Side-chain swaps in a nanobody against prefoldin subunit beta

The target is prefoldin subunit beta from a Thorarchaeota archaeon: MAQNIPPALEAELQKFDTMRRNHETLTTMAQALQTELTEVKGTLEELKKQPDDTVTYKAVGQVMFKVDKPTLSSDLDDRQKTLEMRLASTKKQLDSLTEKLQELQNKIQMELSKQNLRLQ

The starting nanobody, numbered sequentially along its chain, is: EVQLVESGGGLVQPGGSLRLSCAASGFTGKYYFMAWYRQAPGKGRELVAGITSGGVTIYADSVKGRFTISRDNAKNTLYLQMNSLRPEDTAVYYCAAIVFDPRTGRLVMHWGQGTLVTVSS

Co-folded model of the target and the binder:
């Protein structure tokens, strides 16, 4: 036995599926941003313990380039600020999407409860 | 063609348990939702529990905490574990699925034949 579903419910189910996938993508992105942020903070903390004249290197792919400590510190500080901004933005998007997913789930549940009122 | 075949219904005493199975076959497109509905004598068919393709579950208030829906993707089988059964749970239980039909480009709801659950002393 098969029957068509209302177009509005069809659209809501497709939207829910898309939004859930977007939520998963953003969650993965937030985890990656947090991991890199933790690494950068740890590197900056360790770099602060080193003498000002410490020889430092920056890896770019397979190559290590000599970089003076003040330049490396400044670059890592900028990177930290960028990561913090991106993580905050991503978490805000996740909060908004979670709220929208809950609202849509409630609407879908109500519509699904109505679908079988007639026998064919 | 999409086919849904329920099994596991029967007679059980109040407080007992049953597990319903729904073997699904013939999906030519993506499923979006699978569910158990039930129809008691003289009543309309009502949603009992559902599960999305992403694993999000919903339950009717009357069965929360007693029933558990699950799906085995490898076997393409939907389950309903029913615990702490009550006489009010007596009904024909139907498996349903919402599946994309590539012939029409639309979502279609498919129904099984139903399996009878009777809860009585």
């Amino acid at each position: 036995m098969a029957q068509n579903i209302p177009p509005a419910l069809e659209a809501e189910l497709q939207k829910f599926d898309t939004m859930r996938r977007n939520h998963e993508t953003l969650t993965t992105m937030a985890q990656a941003l947090q991991t890199e942020l933790t690494e950068v903070k740890g590197t900056l903390e360790e770099l602060k313990k080193q003498p000002d004249d410490t020889v430092t290197y920056k890896a770019v792919g397979q190559v290590m380039f000599k970089v003076d400590k003040p330049t490396l510190s400044s670059d890592l500080d900028d990177r930290q600020k960028t990561l913090e901004m991106r993580l905050a933005s991503t978490k805000k998007q996740l909060d908004s999407l979670t709220e929208k997913l809950q609202e849509l789930q409630n609407k879908i549940q109500m519509e699904l409860s109505k679908q079988n009122l007639r026998l064919q | 063609e999409v086919q849904l075949v329920e099994s596991g219904g029967g007679l059980v005493q109040p407080g007992g348990s049953l597990r319903l199975s729904c073997a699904a076959s013939g999906f030519t497109g993506k499923y979006y939702f699978m569910a158990w509905y039930r129809q008691a004598p003289g009543k309309g068919r009502e949603l009992v529990a559902g599960i999305t393709s992403g694993g999000v579950t919903i339950y009717a208030d009357s069965v929360k905490g007693r029933f558990t829906i699950s799906r085995d993707n490898a076997k393409n089988t939907l389950y309903l574990q029913m615990n702490s059964l009550r006489p009010e749970d007596t009904a024909v239980y139907y498996c349903a699925a919402i599946v994309f039909d590539p012939r029409t480009g639309r979502l279609v709801m498919h129904w099984g034949q139903g399996t009878l659950v009777t809860v009585s002393s």

All structures and outcomes here come from computed predictions, not from measurements.

Problem 1. We need a binder at least as good as the start, our first working design. Does phenylalanine in place of Met109, in CDR3, clear that bar?

Solution. No, its predicted binding falls short. Met109 makes a backbone-to-backbone hydrogen bond with target Gln3, and the variant cannot be placed reliably. A rigid ring may fit poorly where flexible methionine sits.

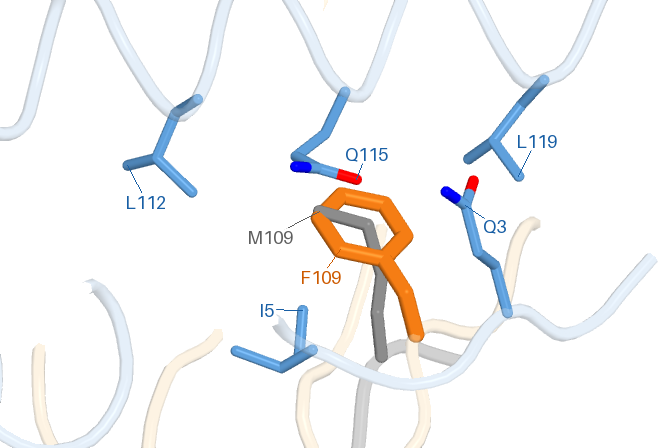
Phenylalanine (orange) in place of Met109 (gray), with target residues including Gln3, Ile5 and Leu112 in blue. The close-ups each come from a single predicted structure, whose polar contacts are dashed; the discussion ignores those that don't recur across predictions.

Problem 2. Would tyrosine in place of Val56, in CDR2, leave binding unaffected?

Solution. Yes, essentially, in the prediction. Valine rests against target Phe16, and tyrosine also reaches target Arg20 and Gln105. Touching more brings no clear gain, and only gains are carried forward.

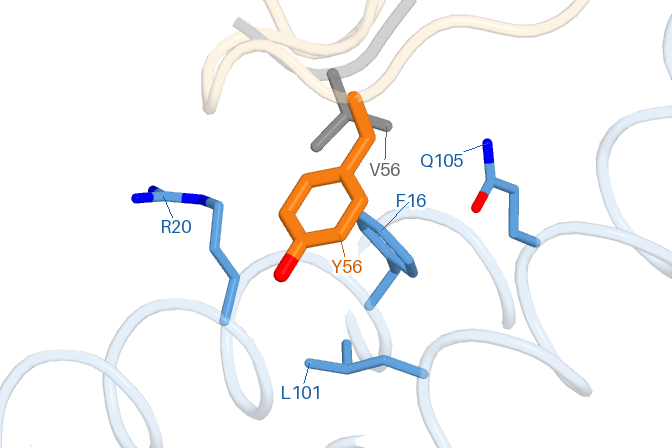
Tyrosine in place of Val56, with target Phe16, Arg20 and Gln105.

Problem 3. Do phenylalanine in place of Tyr32 (CDR1) and aspartate in place of His110 (CDR3) weaken or strengthen the association?

Solution. They are predicted to weaken it. Tyr32 lies against the target's helical Leu13, Gln14 and Asp17, and His110 against target Ala2. With no dependable structure for the variant, we cannot separate the lost hydroxyl from the added charge.

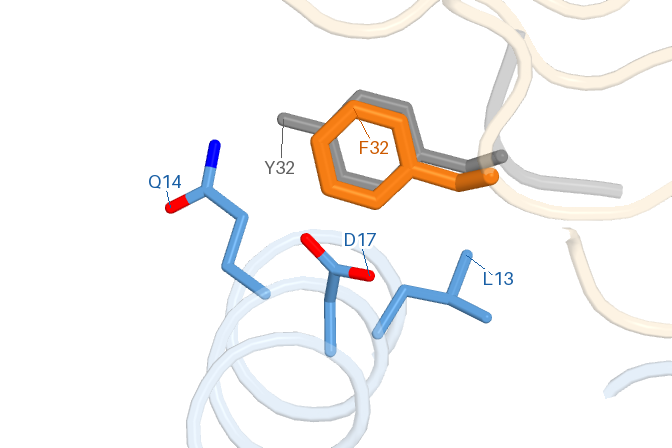
Phenylalanine in place of Tyr32, with target Leu13, Gln14 and Asp17.

Problem 4. Does arginine in place of Leu107, in CDR3, at least match the working design?

Solution. No, modelled binding is weaker. Leucine nestles against target Ile5, Glu10 and Leu13, and its backbone hydrogen-bonds to that glutamate. Arginine's position is uncertain, but a long, charged chain probably suits this largely nonpolar patch badly.

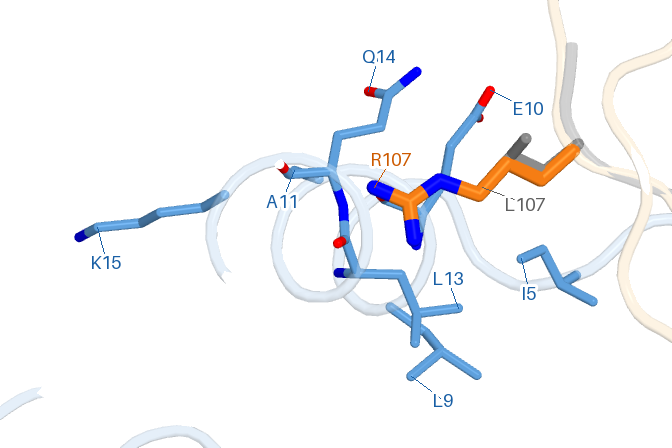
Arginine in place of Leu107, laid onto the earlier design's pose, with target Ile5, Glu10 and Leu13.

Problem 5. Is binding indifferent to aspartate in place of Lys30 (CDR1) together with phenylalanine in place of Met109?

Solution. No, it is expected to drop. Lys30 forms a salt bridge with target Asp17, though it also lies near the positive target Arg21. The variant's contacts are unresolved. Aspartate might repel Asp17, but the phenylalanine swap is already harmful alone.

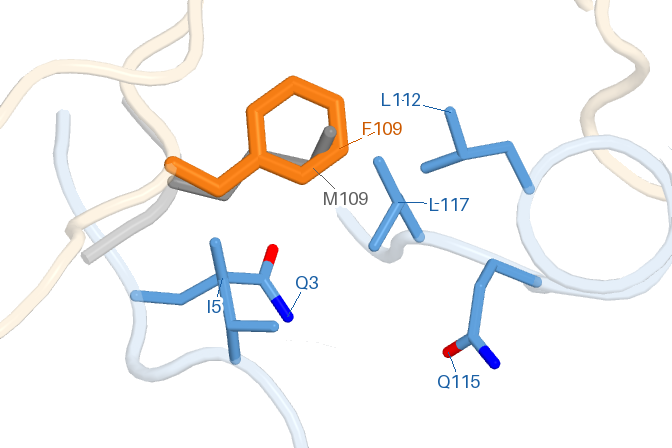
Phenylalanine in place of Met109, with target Gln3, Leu112 and Leu117.

Problem 6. Do serine in place of Arg106 and threonine in place of Val108, both in CDR3, loosen or tighten the association?

Solution. They loosen it in the model, leaving no convincing placement. Arg106 lies against target Glu10 and forms a salt bridge with it, while Val108 touches target Ala2. Serine has no charge and threonine is more polar than valine, so either could matter.

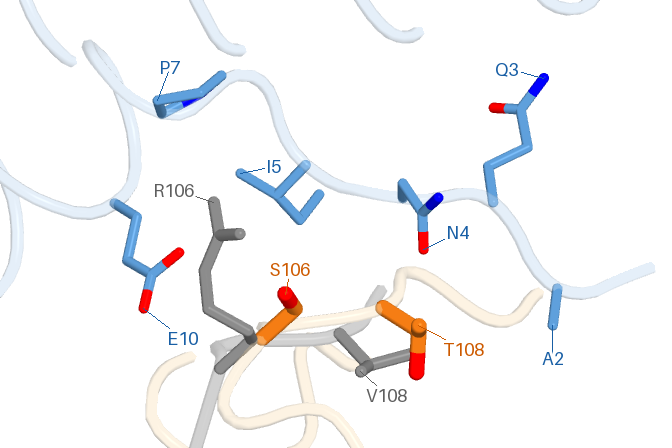
Serine in place of Arg106 and threonine in place of Val108, with target Ala2 and Glu10.

Problem 7. Is lysine in place of Arg106 at least as good as the working design?

Solution. No, it is predicted to bind less well, and its contacts are uncertain. Since the charge is preserved, target Glu10 may prefer arginine's flat guanidinium group, which can both pack and offer paired hydrogen bonds.

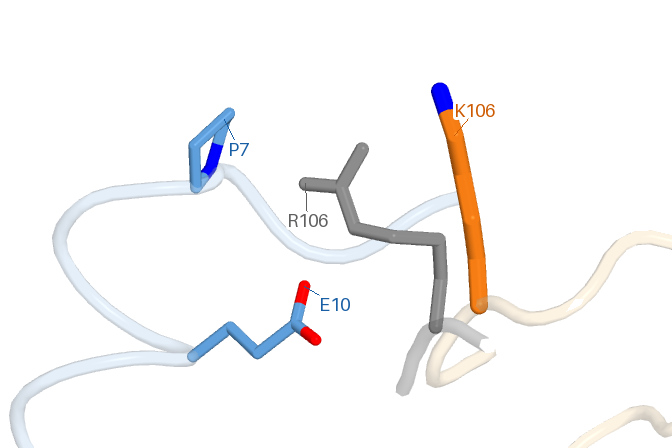
Lysine in place of Arg106, with target Pro7 and Glu10.

Problem 8. Would aspartate in place of Val56 and tyrosine in place of Val108 leave binding unchanged?

Solution. No, predicted binding rises, and this becomes the working design. Asp56 still touches target Phe16 and adds a salt bridge with target Arg20. Tyr108 meets target Asn4 instead of Ala2, and the binder's Ser53 gains a hydrogen bond to target Asp17. Neither swap can take the credit alone.

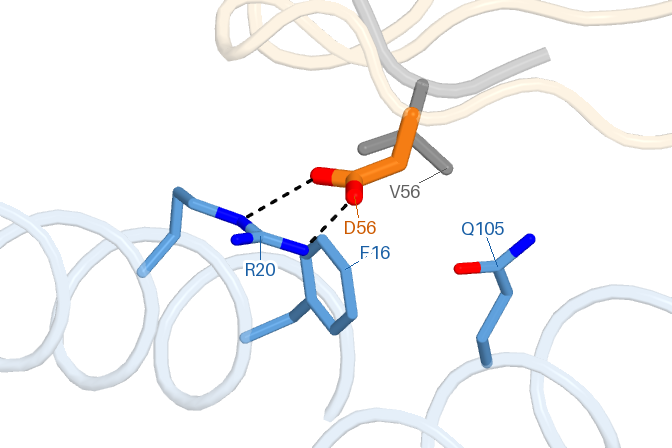
Aspartate in place of Val56, with target Phe16, Arg20 and Gln105.

Problem 9. Do arginine in place of Gly54 (CDR2) and proline in place of Arg106 weaken or strengthen binding?

Solution. They weaken it greatly in the prediction, and no trustworthy complex emerges. Gly54 only grazes target Arg20, which an arginine might repel. Proline cannot keep the salt bridge to target Glu10 and may also distort CDR3.

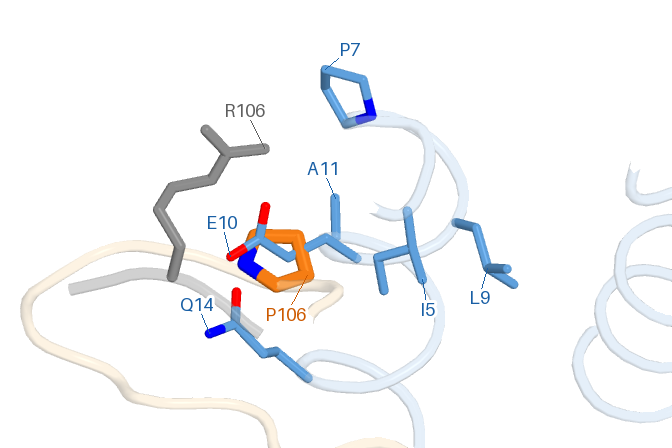
Proline in place of Arg106, laid onto the earlier design's pose, with target Pro7, Glu10 and Gln14.

Problem 10. Does leucine in place of Thr52, in CDR2, measure up to the working design?

Solution. Yes, it surpasses it in computed binding and is kept. Threonine touches target Phe16, whereas leucine spans Phe16 and Gln105. The larger nonpolar side chain plausibly fills the space between these helical residues better in this design.

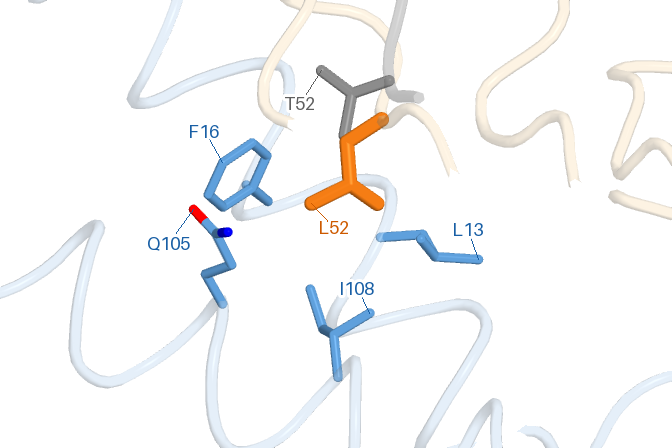
Leucine in place of Thr52, with target Leu13, Phe16, Gln105 and Ile108.

Problem 11. Is binding unaffected by leucine in place of Phe33 (CDR1) plus arginine in place of Phe100 (CDR3)?

Solution. No, it is predicted to rise, and both swaps join the working design. Leu33 rests on target Leu112, as phenylalanine does. Phe100 has no lasting contact, Arg100 merely brushes target Gln14, and the binder's Leu107 loses touch with target Ile5. These contacts do not explain the gain.

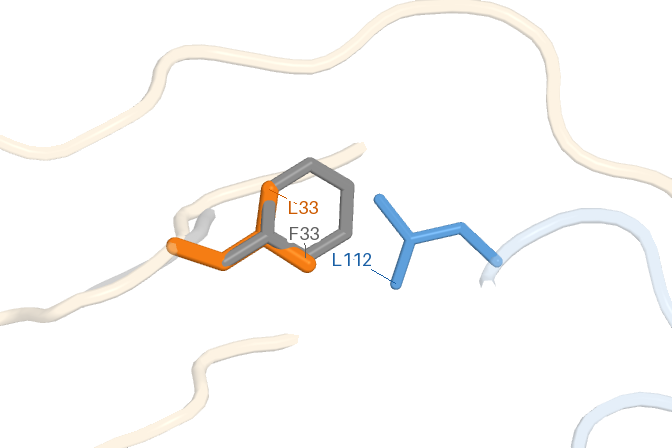
Leucine in place of Phe33, with target Leu112.

Problem 12. Does glycine in place of Ser53, in CDR2, weaken or strengthen the association?

Solution. Neither, as modelled. The hydrogen bond to target Asp17 disappears, so it apparently contributes little, perhaps because water can substitute. Serine stays.

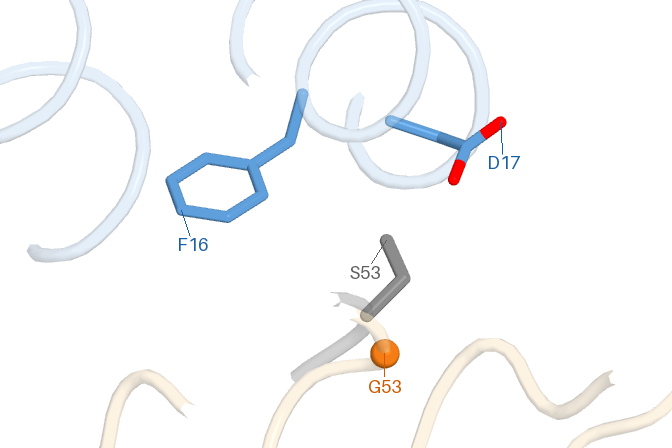
Glycine in place of Ser53, with target Phe16 and Asp17.

Problem 13. Do phenylalanine in place of Tyr32 and valine in place of Asp56 meet the working design's standard?

Solution. Yes, they roughly match its predicted binding, and are not adopted. Phe32 keeps tyrosine's contacts. Val56 trades the salt bridge for packing against target Arg20 and Gln105, while the binder's Ser53 packs against target Asp17 and its Leu52 and Thr57 lose their contacts with Gln105. The tolerance of Phe32 here hints that Asp110 is the trouble in trial 3, although the backgrounds differ.

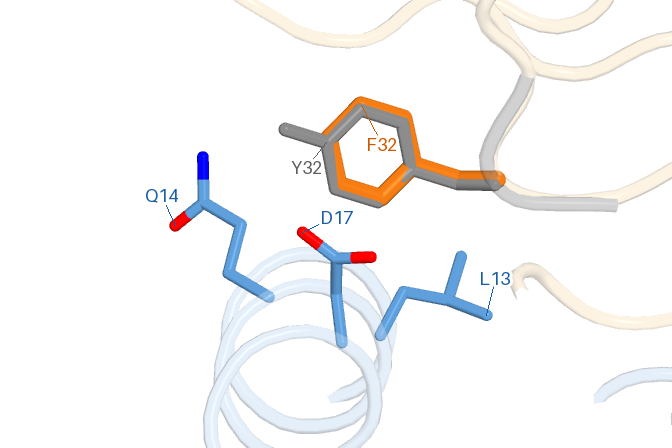
Phenylalanine in place of Tyr32, with target Leu13, Gln14 and Asp17.

Problem 14. Would tryptophan in place of Tyr32 leave binding as it is?

Solution. Yes, computed binding is about the same, so tyrosine remains. Tryptophan keeps target Leu13 but gives up Gln14 and Asp17, and the binder's Leu107 loses its own contact with Leu13. An aromatic ring against that leucine may be enough.

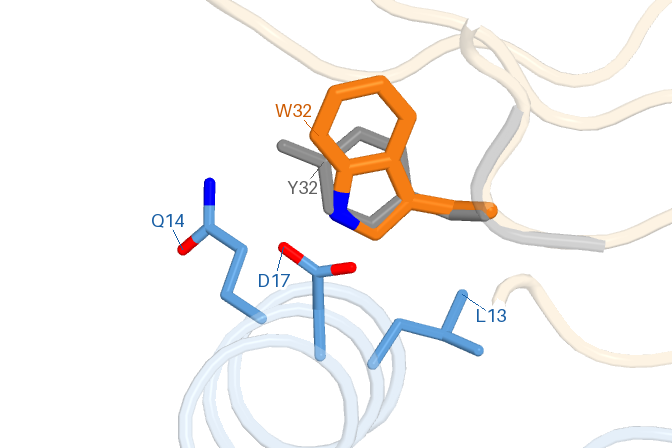
Tryptophan in place of Tyr32, with target Leu13, Gln14 and Asp17.

Problem 15. Does leucine in place of Tyr108 loosen or tighten the association?

Solution. It is predicted to do neither, and Tyr108 stays. Both side chains lie against target Asn4, suggesting the ring is dispensable. The binder's framework Trp111 regains a backbone hydrogen bond with target Met1, without evident benefit.

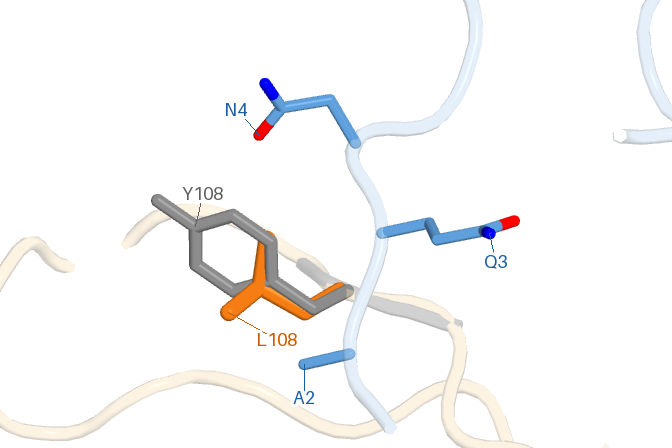
Leucine in place of Tyr108, with target Ala2, Gln3 and Asn4.

Problem 16. Are threonine in place of Leu52 and alanine in place of Tyr108 together at least as good as the working design?

Solution. Yes, they about equal it in the model, so it stands. Thr52 loses target Gln105, and Ala108 only skims the target's N-terminus. The binder's Ser53 and Ile98 lose contacts with target Asp17 and Ile5, while its Leu33 and Leu107 gain target Leu13 and Ile5, respectively. Those gains may offset the losses, so the advantage of Leu52 seems to depend on context.

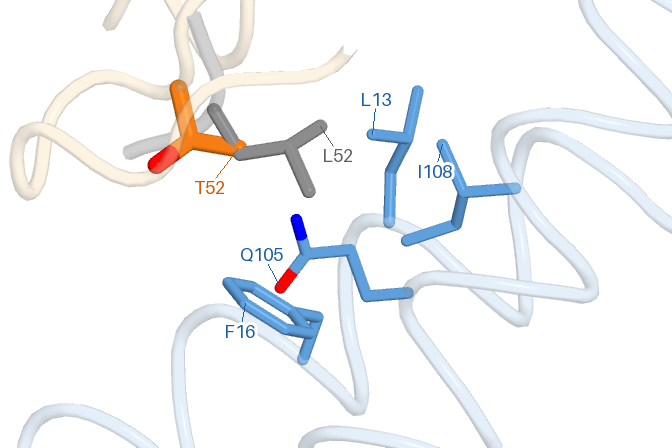
Threonine in place of Leu52, with target Leu13, Phe16, Gln105 and Ile108.

The best design of the series carries Leu33, Leu52, Asp56, Arg100 and Tyr108. Its predicted binding is far better than the start's, with moderate confidence in the modelled interface.

Its sequence is: EVQLVESGGGLVQPGGSLRLSCAASGFTGKYYLMAWYRQAPGKGRELVAGILSGGDTIYADSVKGRFTISRDNAKNTLYLQMNSLRPEDTAVYYCAAIVRDPRTGRLYMHWGQGTLVTVSS

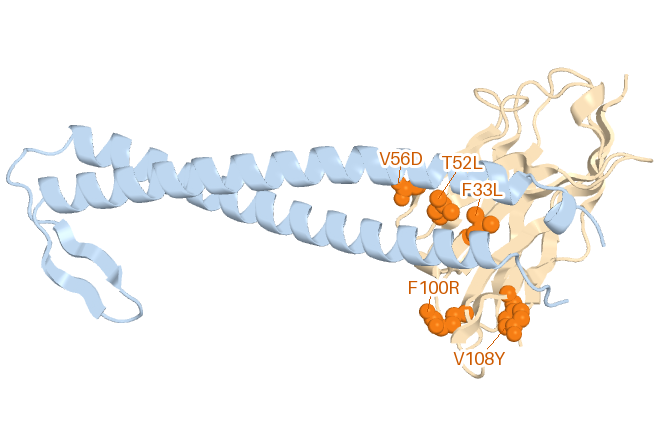
The final complex, with the target pale blue, the binder pale orange and side chains that differ from the start as orange spheres.

What, then, does this target want? The predictions favor a CDR3 with arginine at 106 for target Glu10, leucine at 107 beside target Leu13, and methionine at 109, where the backbone pairs with target Gln3. In CDR2 they favor leucine at 52, between target Phe16 and Gln105. The binder's Asp56 with Tyr108, and Leu33 with Arg100, are supported only as pairs.

There is latitude at binder position 32 among aromatic rings, and at 53, 56 and 108, where an extra contact need not improve predicted binding. The predictions advise against replacing the binder's Arg106, even with lysine, and against arginine at 107 or phenylalanine at 109. Aspartate at 30 or 110 and arginine at 54 are suspect, but each appears only alongside another swap.